Designing a minibinder against a Desulfatibacillum anti-sigma factor

The target was an anti-sigma regulatory factor, a serine/threonine protein kinase from Desulfatibacillum.

Target sequence: MAVEIKLVVEADLKQVFLVGLAVNGICSHYPFTKLEGYLIETCVVEAVINVVKHAYEDPKGKELAVICRANKESMMFEVWDWGKGMDGLKPAALDFDPEDVTSLPESGMGLFIIQQVMDEVHYLSRDSKNVLTMTKKFTPQEPPHHAA

Starting binder, 93 residues: NLERKRDLFKRLEKLIRKFRKFIKKAEKRLEEIRERREEDDSEENRREEEKEEEKLERLEYTAERLSEAAELLSEMIDEEERRERRRRRRRRR

Modelled complex:
């Protein structure tokens, strides 16, 4: 049975950190390491910041949604907005070398983090319905021992 | 494996340094805006200060999260290195 948790909030930077805390807390109840929890939190927060700053000309009174969906192997994080589409979320916009930190533009930092952390990233924009989907596979736990 | 953890750690450090560079840049711009507001307290300058404060808050949040992740990863690396040193000493005895 798939588990689905929906967080609907105003498109307001003041609420972004609360969304991050909620996502981290959700992750702590799934087979993620503590490290993965912090990294996932960061990804979701950067995605939400992108919505607040870029999806709406006037974000006041607008909403966004973060949907967490889990199955046995992974958790999917969807960030939904109903504003204009964003070209800056496309992977082709991050054509830089991680070894050269001077080349990373400030506007691409969020997408870069998302692409380094998540196993799959997809962006769909259609008819004022936009969804960034980020998937993270659960970390396999090693059996206590097994070699005899 | 340990080599992959070390590689990830290097990548996190580079990213954290980039964020801290942007933080310093934002702090400098905010100081300049506040000085302008002392001389010209227009609505335009107040909005500019607010935007820069929000940007700084976002940059600091992300840098802090990445730093916590890097710290956890460093602890994991240190633990594995200590385990490897103990195994090597036992084999030599």
């Amino acid at each position: 049975m798939a588990v689905e948790i929906k967080l609907v909030v105003e498109a307001d930077l003041k609420q972004v950190f609360l969304v991050g805390l909620a996502v981290n807390g959700i992750c702590s109840h799934y087979p993620f390491t503590k490290l993965e929890g912090y990294l996932i939190e960061t990804c979701v927060v950067e995605a939400v910041i992108n919505v607040v700053k870029h999806a709406y000309e006037d974000p006041k009174g607008k909403e966004l949604a973060v949907i967490c969906r889990a199955n046995k192997e992974s958790m999917m994080f969807e960030v939904w907005d109903w504003g204009k589409g964003m070209d800056g979320l496309k992977p082709a916009a991050l054509d830089f070398d991680p070894e050269d930190v001077t080349s990373l533009p400030e506007s691409g930092m969020g997408l870069f983090i998302i692409q380094q952390v998540m196993d799959e990233v997809h962006y769909l924009s259609r008819d004022s319905k936009n969804v960034l989907t980020m998937t993270k596979k659960f970390t396999p736990q090693e059996p206590p021992h097994h070699a005899a | 494996n340990l080599e992959r953890k070390r590689d990830l750690f290097k990548r996190l450090e580079k990213l954290i340094r980039k964020f801290r560079k942007f933080i310093k840049k934002a702090e400098k711009r905010l100081e300049e805006i506040r000085e302008r507001r002392e001389e010209d307290d227009s609505e335009e300058n107040r909005r500019e200060e607010e935007k820069e404060e929000e940007k700084l808050e976002r940059l600091e949040y992300t840098a802090e999260r990445l730093s916590e992740a890097a710290e956890l990863l460093s602890e994991m690396i240190d633990e594995e290195e200590r385990r490897e040193r103990r195994r090597r000493r036992r084999r030599r005895r």

The site was largely helical. The binder's first helix lay against target residues 98–116, including a loop and the hydrophobic M109, F112 and I113. Its second helix crossed the target's L13, F17, Y38 and acidic E41 and E46.

All structures and binding effects were computed, so experiments might show otherwise. Each design was made by editing the template, the best binder so far.

1. With L15E and E57I, predicted binding was weaker. Binder L15 had packed against target F112, while binder E57 only grazed target F17. The design could not be placed confidently, perhaps because a charge now faced a hydrophobic surface.

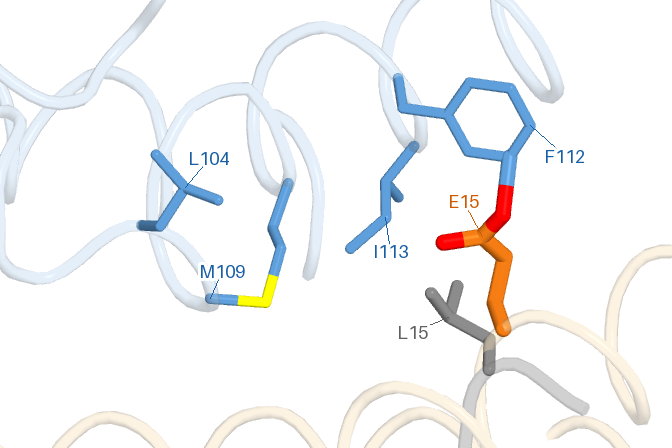
L15E near target L104, M109, F112 and I113, with the old side chain gray, the new one orange and target residues blue. These views use one predicted model apiece and draw its polar contacts as dashes; some don't hold up in repeat predictions, and the text doesn't count them.

2. The pair K18F and Y61M underperformed in silico. Binder K18 had hydrogen-bonded to the backbone of target V101 and T102, and binder Y61 to target E41. Neither replacement offered a similar donor, but without a reliable pose the cause stayed uncertain.

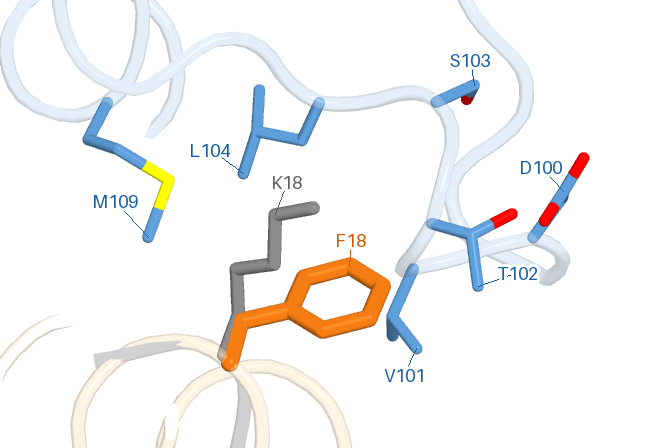
K18F, laid onto the template's pose, near target V101, T102 and M109.

3. A69P alone made computed binding go down. The alanine had rested against target L39, and no dependable pose emerged with proline. Lacking a backbone amide hydrogen, proline probably disturbed the second helix.

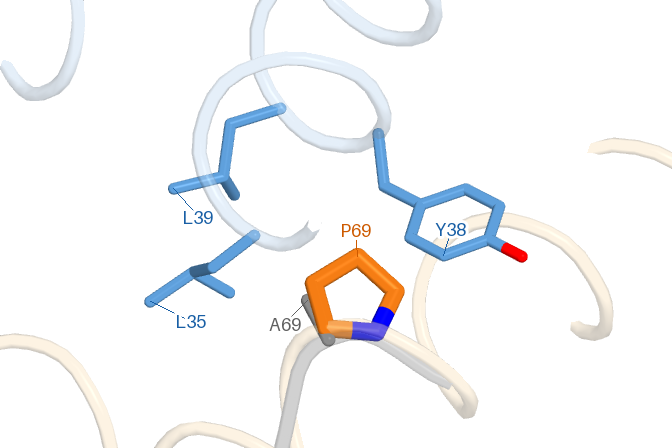
A69P beside target L35, Y38 and L39.

4. The design with R11L and L15M was predicted to bind better. Where arginine had only brushed target Q116, leucine packed against both Q116 and F112. Methionine kept position 15's contact with target F112 and also reached M109 and I113. Fuller hydrophobic coverage apparently outweighed a lost salt bridge between binder K14 and target E99. Both edits entered the template.

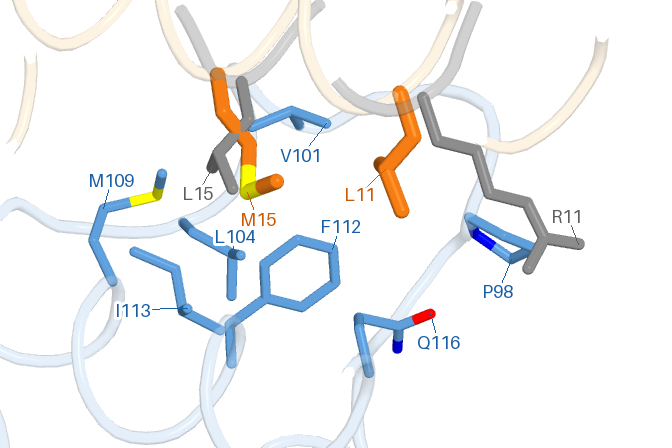
R11L and L15M near target M109, F112, I113 and Q116.

5. After L11Y and L73F, computed binding went down sharply. The leucines had touched target F112 and Q116, and target L35, respectively. The larger rings may have crowded these spots, though the binder's placement was too uncertain to tell.

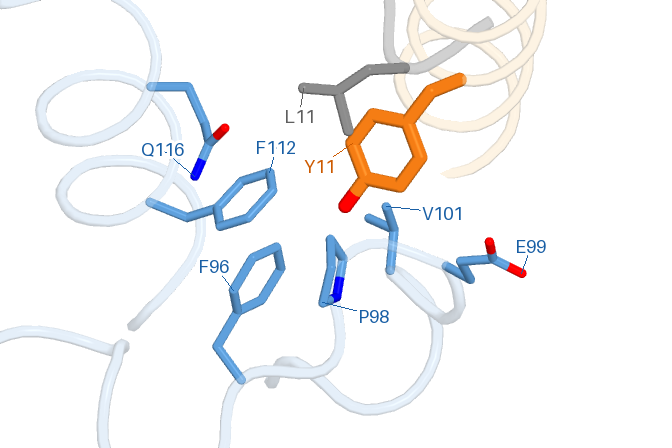
L11Y, laid onto the template's pose, near target P98, F112 and Q116.

6. Together, K18Q and E54F outperformed the template in silico. Glutamine lay against target V101 and T102, giving up lysine's hydrogen bond to T102 and contact with M109. Phenylalanine retained target L13 and added I49, plausibly suiting those nonpolar residues better than glutamate had. Both edits were carried forward.

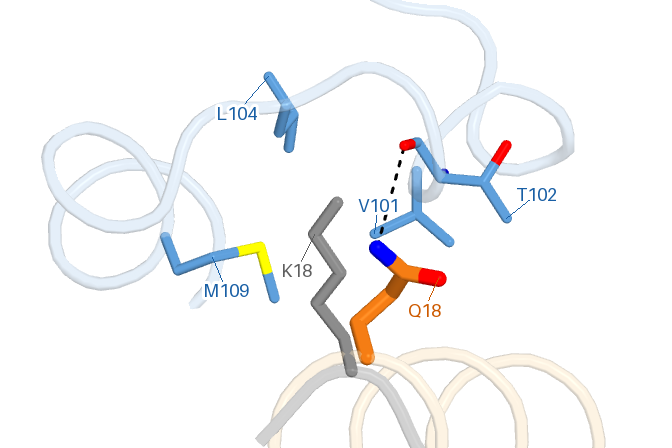
K18Q beside target V101, T102, L104 and M109.

7. Y61L with A69W gave much weaker predicted binding. Tyrosine had covered target F17 and V45 while bonding to E41, and alanine had sat against target L39. No trustworthy pose was found. Tryptophan may have been too bulky, or the tyrosine ring may have been missed.

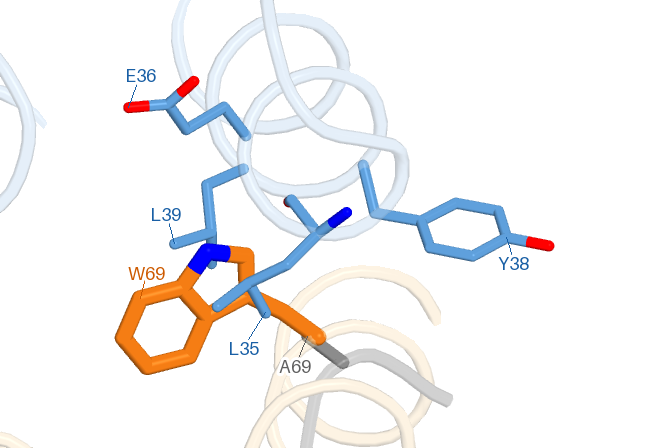
A69W, laid onto the template's pose, near target L35, Y38 and L39.

8. The design carrying F22K and Y61V was predicted to bind far worse. Binder F22 had packed against target E106 and M109, and binder Y61 against target F17 and V45. Removing an interface ring from each helix could explain why the design had no convincing placement.

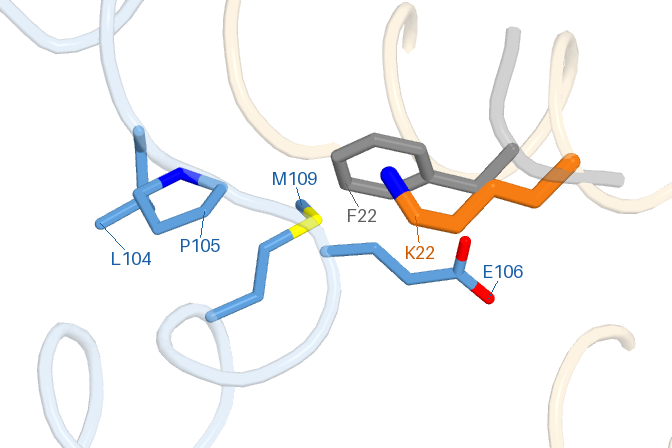
F22K near target L104, P105, E106 and M109.

9. L11K and L59P underperformed badly in silico. Lysine lost target F112 and scarcely reached Q116, while proline gave up leucine's contact with target E106. Binder K14, Q18 and F22 also lost contacts. Either a charge beside the hydrophobic patch or a distorted helix could have been responsible.

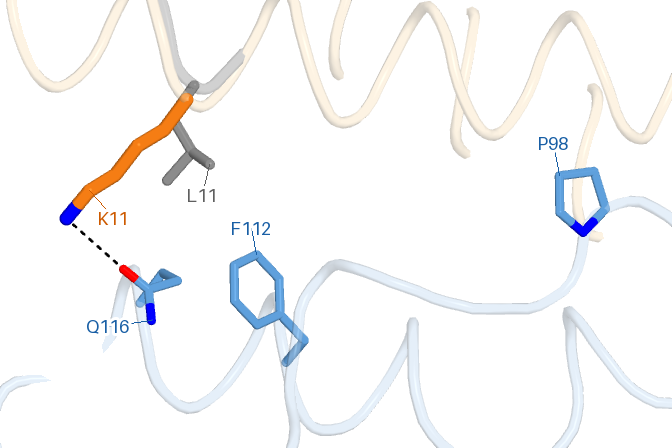
L11K near target P98, F112 and Q116.

10. With L11G and F54I, predicted binding was far weaker. Glycine held neither target F112 nor Q116, and isoleucine kept target L13 but lost I49. Both edits removed packing, and glycine may also have loosened the first helix.

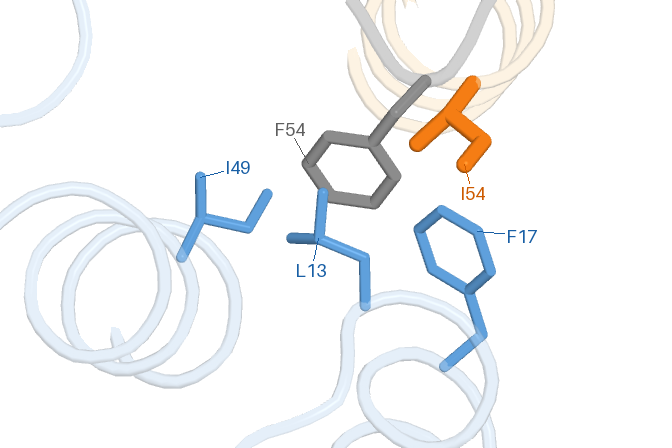
F54I beside target L13, F17 and I49.

11. Pairing L11F with F54I sent computed binding down. Phenylalanine preserved the contacts with target F112 and Q116, but isoleucine again missed target I49. This design differed from the previous one only at position 11, so its milder decline suggested that a hydrophobic side chain served better there than none.

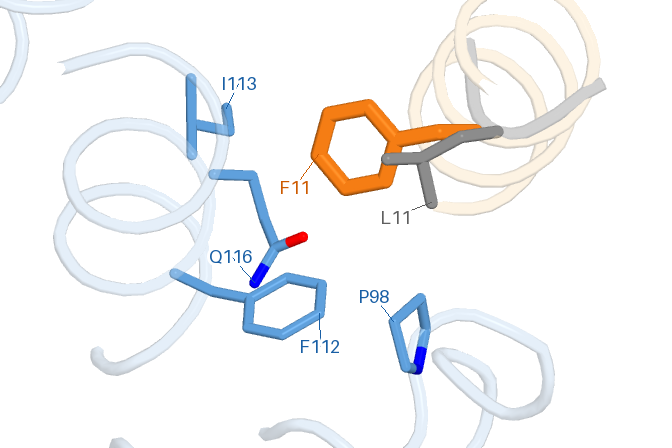
L11F near target P98, F112, I113 and Q116.

12. Y61F left predicted binding about the same, and the template kept tyrosine. The ring still lay against target F17 and V45, and touched E41 without a hydrogen bond. That bond therefore seemed to contribute little.

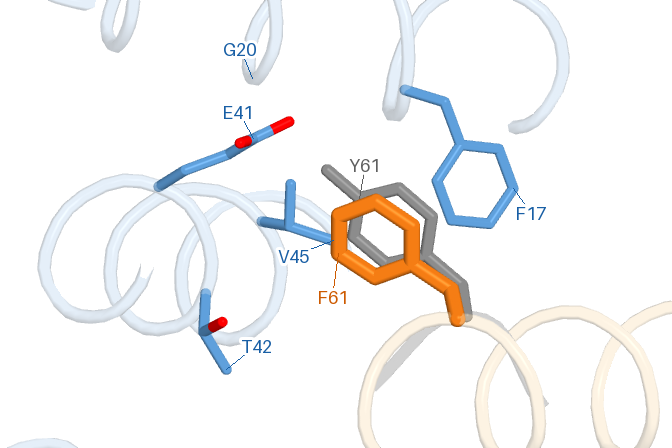
Y61F among target F17, E41, T42 and V45.

13. With E68K, computed binding went up, and the edit joined the template. Both side chains leaned on target Y38, so the contacts did not explain the gain. A better charge match with the acidic site was one possibility.

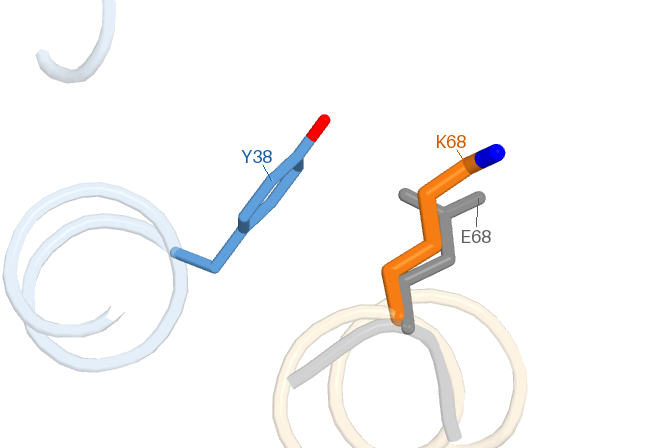
E68K beside target Y38.

14. The combination of K14I and R58L was predicted to bind worse. Position 14 still touched target V101. At 58, leucine kept target I49 and added L13 and F17, but gave up arginine's salt bridges to target E46 and E106. The extra packing apparently could not replace those charge pairs, although K14I may have contributed.

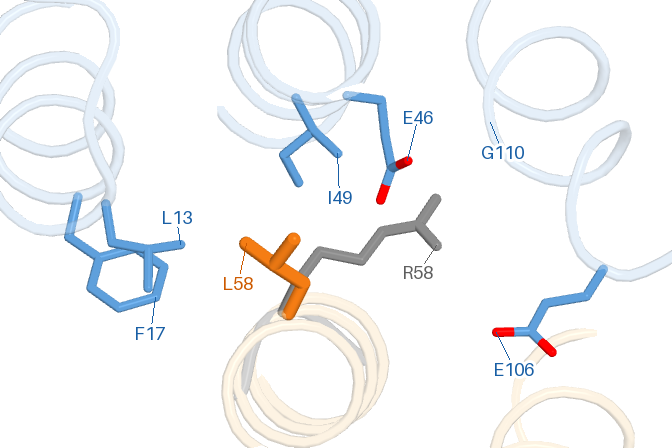
R58L among target L13, F17, E46, I49 and E106.

15. L59N and R65K made predicted binding stronger, and both were kept. Asparagine turned a packing contact with target E106 into a hydrogen bond, while lysine preserved arginine's contact with target Y38 and salt bridge to E41. A polar partner for E106 was a plausible cause, but neither edit was tried alone.

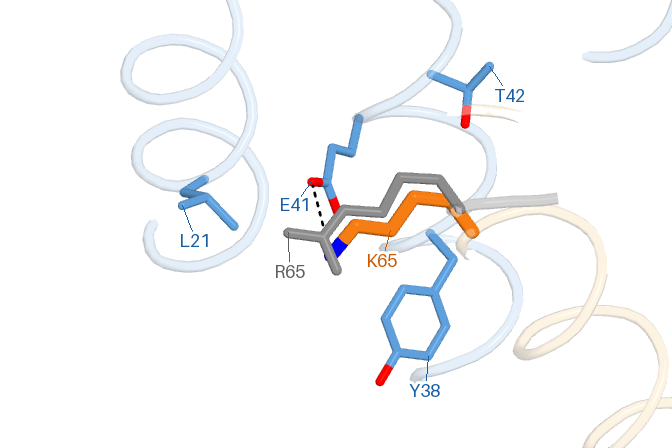
R65K near target L21, Y38, E41 and T42.

Design 15 was the best overall, combining R11L, L15M, K18Q, E54F, L59N, R65K and E68K. It had a confidently modelled interface and was predicted to bind far better than the start.

Final sequence: NLERKRDLFKLLEKMIRQFRKFIKKAEKRLEEIRERREEDDSEENRREEEKEEFKLERNEYTAEKLSKAAELLSEMIDEEERRERRRRRRRRR

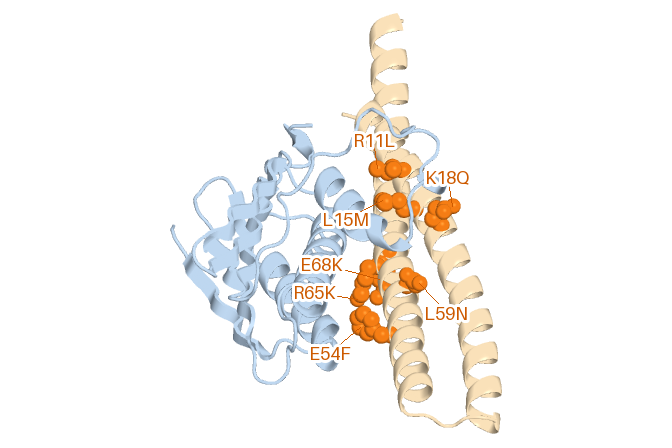
The final complex, with the target pale blue, the binder pale orange and side chains differing from the start as orange spheres.

On the binder's first helix, the predictions favored hydrophobic L11, M15, F19 and F22 over the target's M109, F112 and I113 patch, with glutamine at 18 against the target loop. On the second, they favored aromatic rings at 54 and 61 against target L13, F17, V45 and I49, with the hydroxyl at 61 optional. Binder A69, L72 and L73 covered target L35, Y38 and L39, and lysine was preferred to glutamate at 68.

The target's acids were best matched by positive or polar partners: binder R58 for target E46, binder K65 for target E41, and binder N59 for target E106.

The predictions disfavored proline in the second helix. Less certainly, since these edits came in pairs, they also argued against charges at binder positions 15 and 22, lysine or glycine at 11, bulky rings at 69 and 73, and removing the positive charge at 58.